The target was a lipocalin-like domain-containing protein from Flavobacteriaceae.

Target sequence: MKIKKLLPFIFGLIFTTISCSSDDVDLNPNYPSEFINTWLESYEESYGIYRPSDYKIFPESIYRQSYTFMINNECEYLVLSPVDAHYIEKGYWEYIEKDNVINIYNPDKELFKKLKVTSIAAELLQIE

Starting nanobody sequence: EVQLLESGGGLVQAGDSLRLSCAASGRISSAIIMGWFRQAPGKEREFVAAISNNGRRTYYADSVKGRFTISRDNAKNTVYLQMNSLKPEDTAIYYCAAVHVAYARNPFSPSSYQYWGQGTQVTVSS

The two are predicted to dock like this:
């Protein structure tokens, strides 16, 4: 009996848009599109409240957290150091819908942080 | 490290237009604010214009509102300053500046910016 693999048109269906870039492929995201933004913690309102980076002119701070989430599951995040200069790290992110959690991974794809999402809207990301 | 390189300066007549460009290279974040400052001889460096990382917010000094337009092309990591209706008082060295949004405090202040270009001369004769 012949063993057949059923892969009749996976490549054809995936790339029917004639797109040559994986960054242009719609990968059925499992997250609200509002997550795609650059977020700054507006702790003057309350700790855990994040606003888009262009929401206002934020007051001066040396401890303002920043997260940027991008369509291609790449992110940038501020690493806050109590003893050294803060720095921007590039990594990866995913949203776990059933738990309302954002997982952030470092460049080596190790888990860096879990963010429990309690609210998301066009100009609000609230983290517990 | 971010490197900024301005271009497009020159000598023009009052009423003319110029377009400045500032190309960013190096380890560029998607979340940088970019701006333009200028310094005339014997004066302090002053704010001209700034643009948010996504281009949705723009800021202008009162002296240039309605005449200058800041824009950016993030695919090219480039910011532009379109300068129309130029006046002799616009004569200065124009500097491009950049800062990550997490460190940005006041887009109008030079002290808020981490990275600076070498500048391009704009001279407007009457």
């Amino acid at each position: 009996m012949k063993i057949k693999k059923l892969l009749p048109f996976i490549f054809g269906l995936i790339f029917t848009t004639i797109s040559c870039s994986s960054d242009d492929v719609d990968l059925n995201p499992n997250y609200p599109s509002e997550f795609i933004n650059t977020w700054l913690e507006s702790y003057e309102e309350s700790y855990g409240i994040y606003r888009p980076s262009d929401y206002k002119i934020f007051p001066e701070s040396i401890y303002r957290q920043s997260y940027t989430f991008m369509i291609n599951n790449e992110c940038e995040y501020l690493v806050l150091s109590p003893v050294d200069a803060h720095y921007i790290e590039k990594g990866y992110w995913e949203y776990i819908e059933k738990d309302n959690v954002i997982n952030i991974y470092n460049p080596d794809k190790e888990l860096f942080k879990k963010l429990k999402v309690t609210s998301i809207a066009a100009e609000l990301l609230q983290i517990e | 490290e971010v490197q900024l390189l301005e271009s497009g300066g020159g000598l023009v007549q009052a009423g003319d237009s110029l377009r400045l460009s500032c190309a960013a290279s190096g380890r560029i974040s998607s979340a940088i604010i970019m701006g333009w400052f200028r310094q005339a001889p014997g004066k302090e460096r002053e704010f001209v214009a700034a643009i948010s990382n996504n281009g949705r917010r723009t800021y202008y000094a009162d002296s240039v509102k309605g005449r200058f337009t800041i824009s950016r092309d993030n695919a090219k990591n480039t910011v532009y300053l379109q300068m129309n209706s130029l006046k002799p008082e616009d004569t200065a060295i124009y500097y491009c500046a950049a800062v990550h949004v997490a460190y940005a405090r006041n887009p109008f202040s030079p002290s808020s910016y981490q990275y600076w270009g070498q500048g391009t001369q704009v001279t407007v004769s009457s």

All structures and binding effects described here were computed, and none was measured.

The first variant combined I33Q, N53D and Y103F. In the binder, I33 had no steady partner, N53 hydrogen-bonded to target T38 and S53, and Y103 lay against target L78 and H86, bonding to the H86 backbone. The substitutions enhanced predicted affinity, and this variant became the reference. Q33 made no stable contact, D53 kept the bond to target S53, F103 stayed on target L78, and binder A31 settled against target T38. No single mutation could be credited.

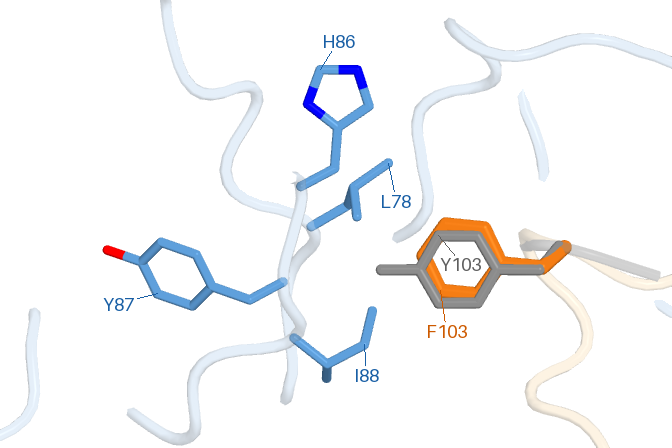
Y103F near target L78, H86 and I88, with the old side chain gray, the new one orange and target residues blue. Here and below, any dashes link polar atoms that lie close in one sampled model; the text goes by what most predictions agree on, which may be fewer bonds.

Next came S30N with F103K. Binder S30 had hydrogen-bonded to target E76 through both backbone and side chain, while F103 rested on target L78. Introduced into the reference, the pair was a neutral change for modelled binding. N30 kept the backbone bond and leaned on target M70 and E76, but K103 found no steady partner. A new salt bridge from binder R27 to target E89 may have offset the lost hydrophobic contact.

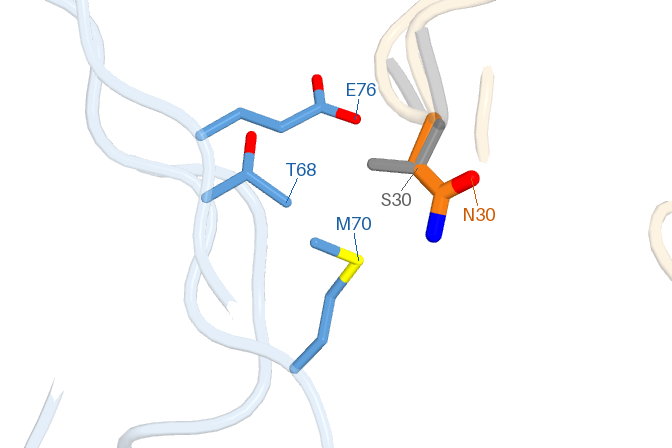
S30N beside target T68, M70 and E76.

R57W replaced a CDR2 arginine that lay against target D54 and bonded to its backbone. This variant was predicted to bind about as well as the reference. The tryptophan covered target D54 and I57, and binder S52 gained a hydrogen bond to D54, while binder S30 and N54 lost theirs to target E76 and D54, respectively. Gains and losses plausibly cancelled.

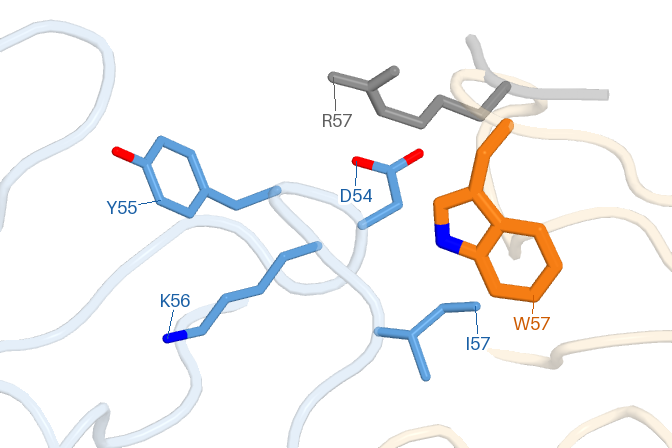
R57W alongside target residues D54 to I57.

R105G removed a CDR3 side chain that formed a salt bridge with target E60. With the glycine present, the binder's computed hold tightened, and the mutation was carried forward. G105 only grazed target I57, but binder A102 gained a backbone-to-backbone hydrogen bond with target R64, and F103 reached target Y63. Binder S29 lost its bond to target E76. Glycine may have let the loop settle in a way worth more than the salt bridge.

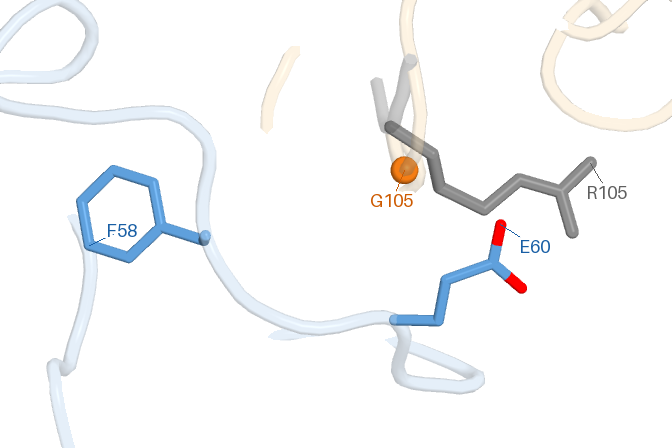
R105G near target F58 and E60.

S52D, A102S and N106F were tried together. Binder S52 and N106 had only brushed target D54 and E60, respectively, and A102 made the backbone bond to target R64. My reading of the prediction was that the trio greatly weakened binding. S102 bonded to target S66 and the R64 backbone, and F106 met target I57, but F103 came away from target Y63 and I88. D52 also put a carboxylate beside target D54, so charge repulsion and a disturbed CDR3 were both plausible causes.

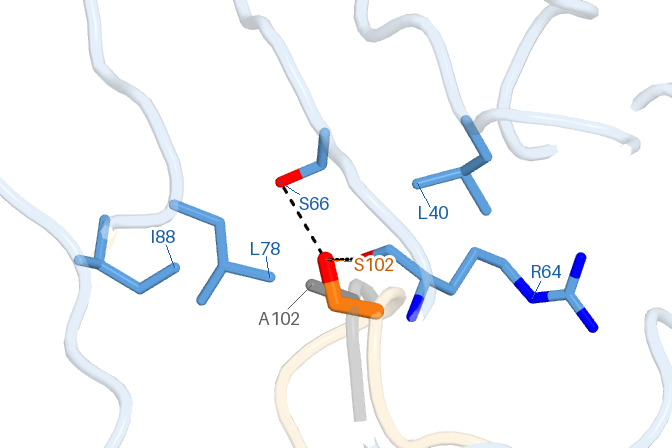
A102S among target L40, R64, S66 and L78.

Another variant carried N54R, R56N and A102R. Binder N54 and R56 had held target D54 by a hydrogen bond and a salt bridge, while A102 bonded to target R64. In the model, it looked like a far worse binder than the reference. R54 now supplied the salt bridge and reached target N37, and N56 supplied the hydrogen bond. R102 pushed in among target L40, R64, S66 and L78, and binder V101 lost its contact with L40. Crowding there seemed likely, although this variant could not separate the three mutations.

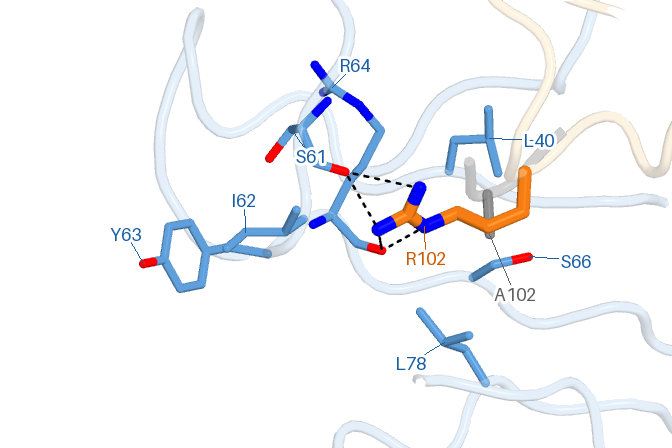
A102R with target L40, S61, R64, S66 and L78.

D53S, Y59E and V101N changed three contacts at once: binder D53 had bonded to target S53, Y59 rested on target I57, and V101 sat against target L40 and S53. The substitutions sharply reduced predicted affinity. The binder could not be placed reliably, so there were no new contacts to interpret. Making two hydrophobic contacts polar was a possible cause.

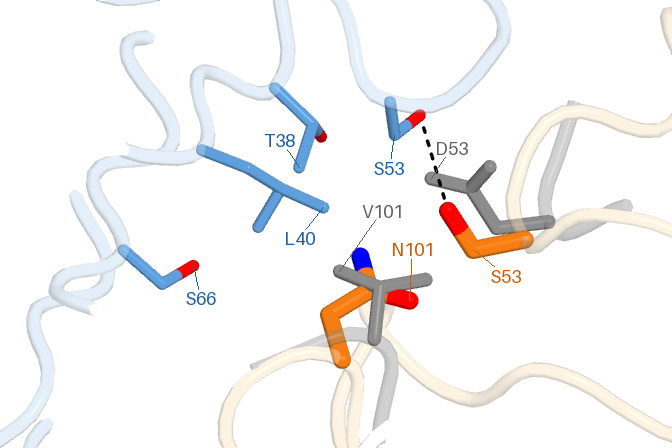
V101N and D53S with target T38, L40, S53 and S66.

D53Y was paired with H100V, altering the aspartate bonded to target S53 and the histidine lying on target I88. Together they were a major setback for computed binding. The model gave no trustworthy arrangement of the complex. Tyrosine may have been too bulky for its polar site, or valine too short to cover target I88, but neither idea was tested alone.

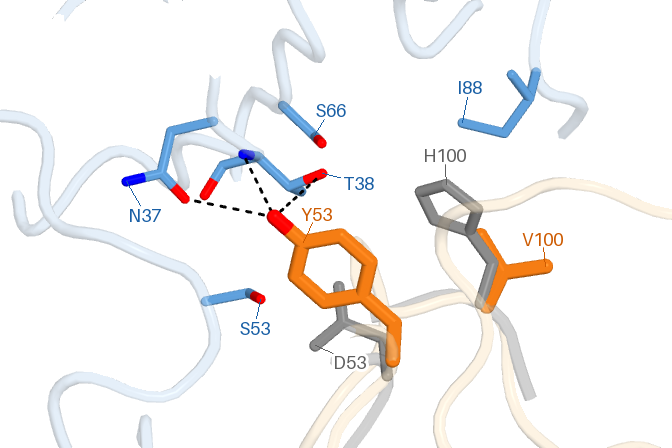
D53Y and H100V with target T38, S53 and I88.

F108M exchanged a CDR3 ring that only skimmed target I57. The variant came out binding about the same in the prediction. M108 had no lasting target contact, suggesting that the ring had contributed little.

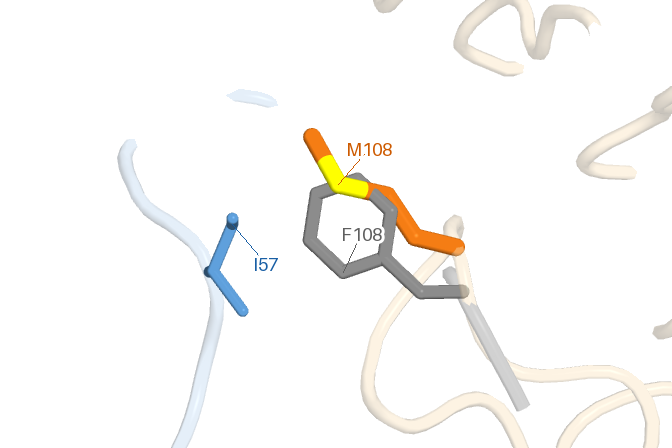
F108M near target I57.

Y59R and A102V altered the tyrosine on target I57 and the alanine bonded to target R64. With both present, the modelled hold loosened greatly. R59 still touched I57, and V102 contacted target L40, R64, S66 and L78, but binder F103 lost target Y63 and I88. The branched valine may have displaced its neighbour, although the new charge beside target I57 could also have contributed.

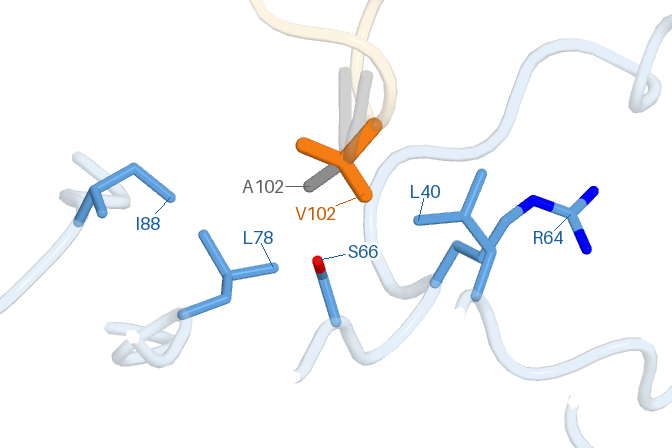
A102V among target L40, R64, S66, L78 and I88.

R57Y returned to the arginine that, in this reference, lay against target D54 and bonded to the backbones of target D54 and Y55. I took the calculation to mean that it weakened binding. Y57 still touched D54 but made neither bond, and binder Y59 slipped off target I57. Tryptophan had been tolerated here in an earlier reference, perhaps because it compensated by reaching I57, which tyrosine did not.

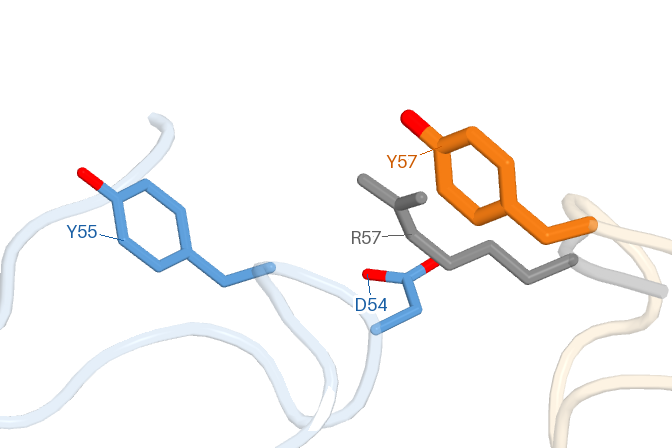
R57Y beside target D54 and Y55.

Y59F removed the hydroxyl from the ring resting on target I57. As modelled, the variant looked neither better nor worse than the reference. F59 kept that contact, so the hydroxyl seemed dispensable, even though binder R57 lost its bond to the backbone of target D54.

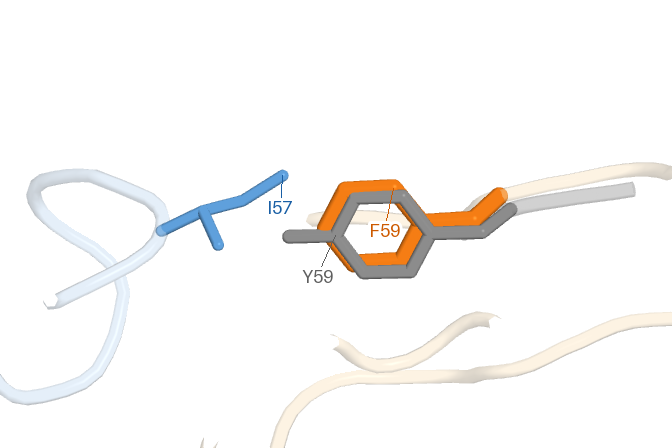
Y59F next to target I57.

A102R was then tried alone, replacing the alanine whose backbone paired with target R64. The substitution greatly reduced predicted affinity. R102 again contacted target L40, R64, S66 and L78 and bonded to the backbones of target S61 and R64. Meanwhile binder V101 lost target L40, Y59 lost target I57, and S30 lost a bond to target E76. This mutation was therefore sufficient for a large loss, probably because its bulk shifted the surrounding interface.

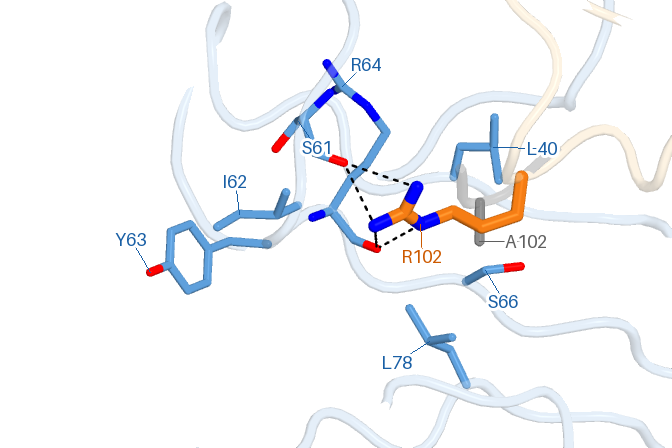
A102R on its own, with target L40, S61, R64, S66 and L78.

I28L changed a CDR1 residue that bonded to target K90 through its backbone. In this binder it was a neutral change for computed binding. L28 kept the bond, as one would expect of a contact that does not involve the side chain.

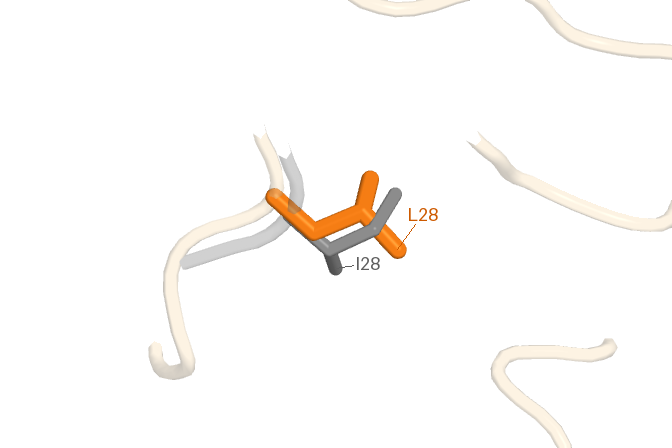
I28L, with no target residue near enough to be drawn.

S29M and G105N came together. Binder S29 had only brushed target E76 and I88, and G105 scarcely reached target I57. The variant was predicted to bind better and became the reference. M29 lay across target E76, I88 and K90, while N105 rested on I57 and hydrogen-bonded to the backbones of target S53, K56 and F58. Binder R27 gained a salt bridge to target E89, and F103 a backbone bond to target S61, although A102 lost its bond to target R64, Y59 left target I57 and F103 left target Y63. Methionine's flexible, nonpolar chain and asparagine's amide both seemed to suit underused sites, but their contributions could not be separated.

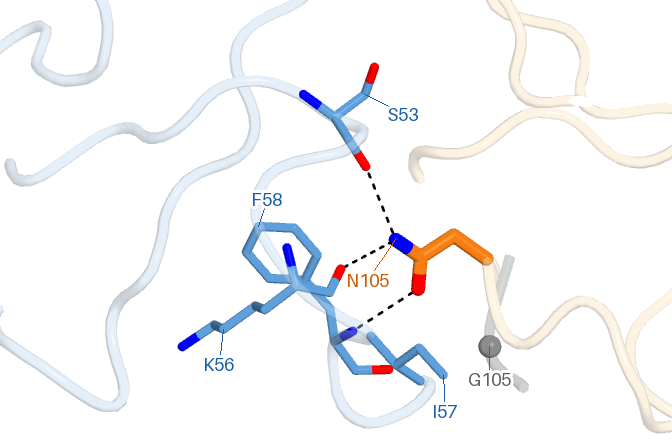
G105N with target S53, K56, I57 and F58, the old binder superimposed on the new pose.

That variant was the best overall, with a confidently modelled interface and far better predicted binding than the starting nanobody. It differed from the start by S29M, I33Q, N53D, Y103F and R105N.

Final sequence: EVQLLESGGGLVQAGDSLRLSCAASGRIMSAIQMGWFRQAPGKEREFVAAISDNGRRTYYADSVKGRFTISRDNAKNTVYLQMNSLKPEDTAIYYCAAVHVAFANNPFSPSSYQYWGQGTQVTVSS

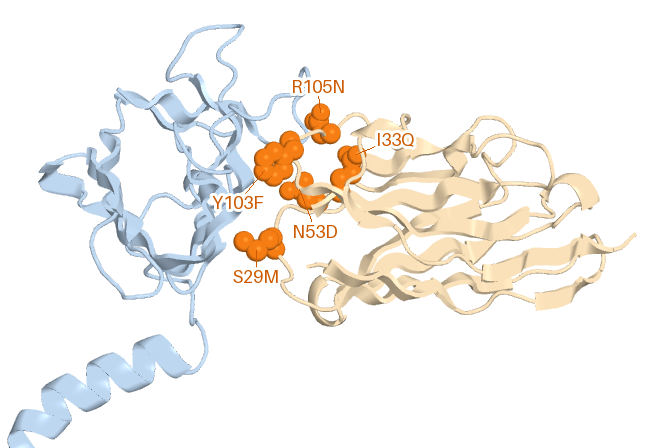
The whole final complex, with the target pale blue, the binder pale orange and side chains that differ from the start as orange spheres.

The predictions favored a binder that engaged this target with all three loops. In CDR1, that meant arginine at 27 facing target E89, backbone bonds from 28 and 30 to target K90 and E76, and possibly a long nonpolar side chain at 29. In CDR2, they favored a compact polar residue at 53 for target S53, with hydrogen-bond donors and positive charge from N54, R56 and R57 around target D54. Tyrosine at 57 was disfavored, and an acid at 52 was suspect.

In CDR3, the favored designs kept H100, a hydrophobic V101 and F103 against target I88, L40 and L78, although lysine at 103 was tolerated alongside S30N. Position 105 did better as glycine than as arginine, and the best design placed an asparagine there to bond with the target's loop backbone. Conservative changes at 28, 59 and 108 mattered little. The clearest thing to avoid was enlarging A102: every variant that did so was predicted to bind far worse, despite the contacts its new side chain made.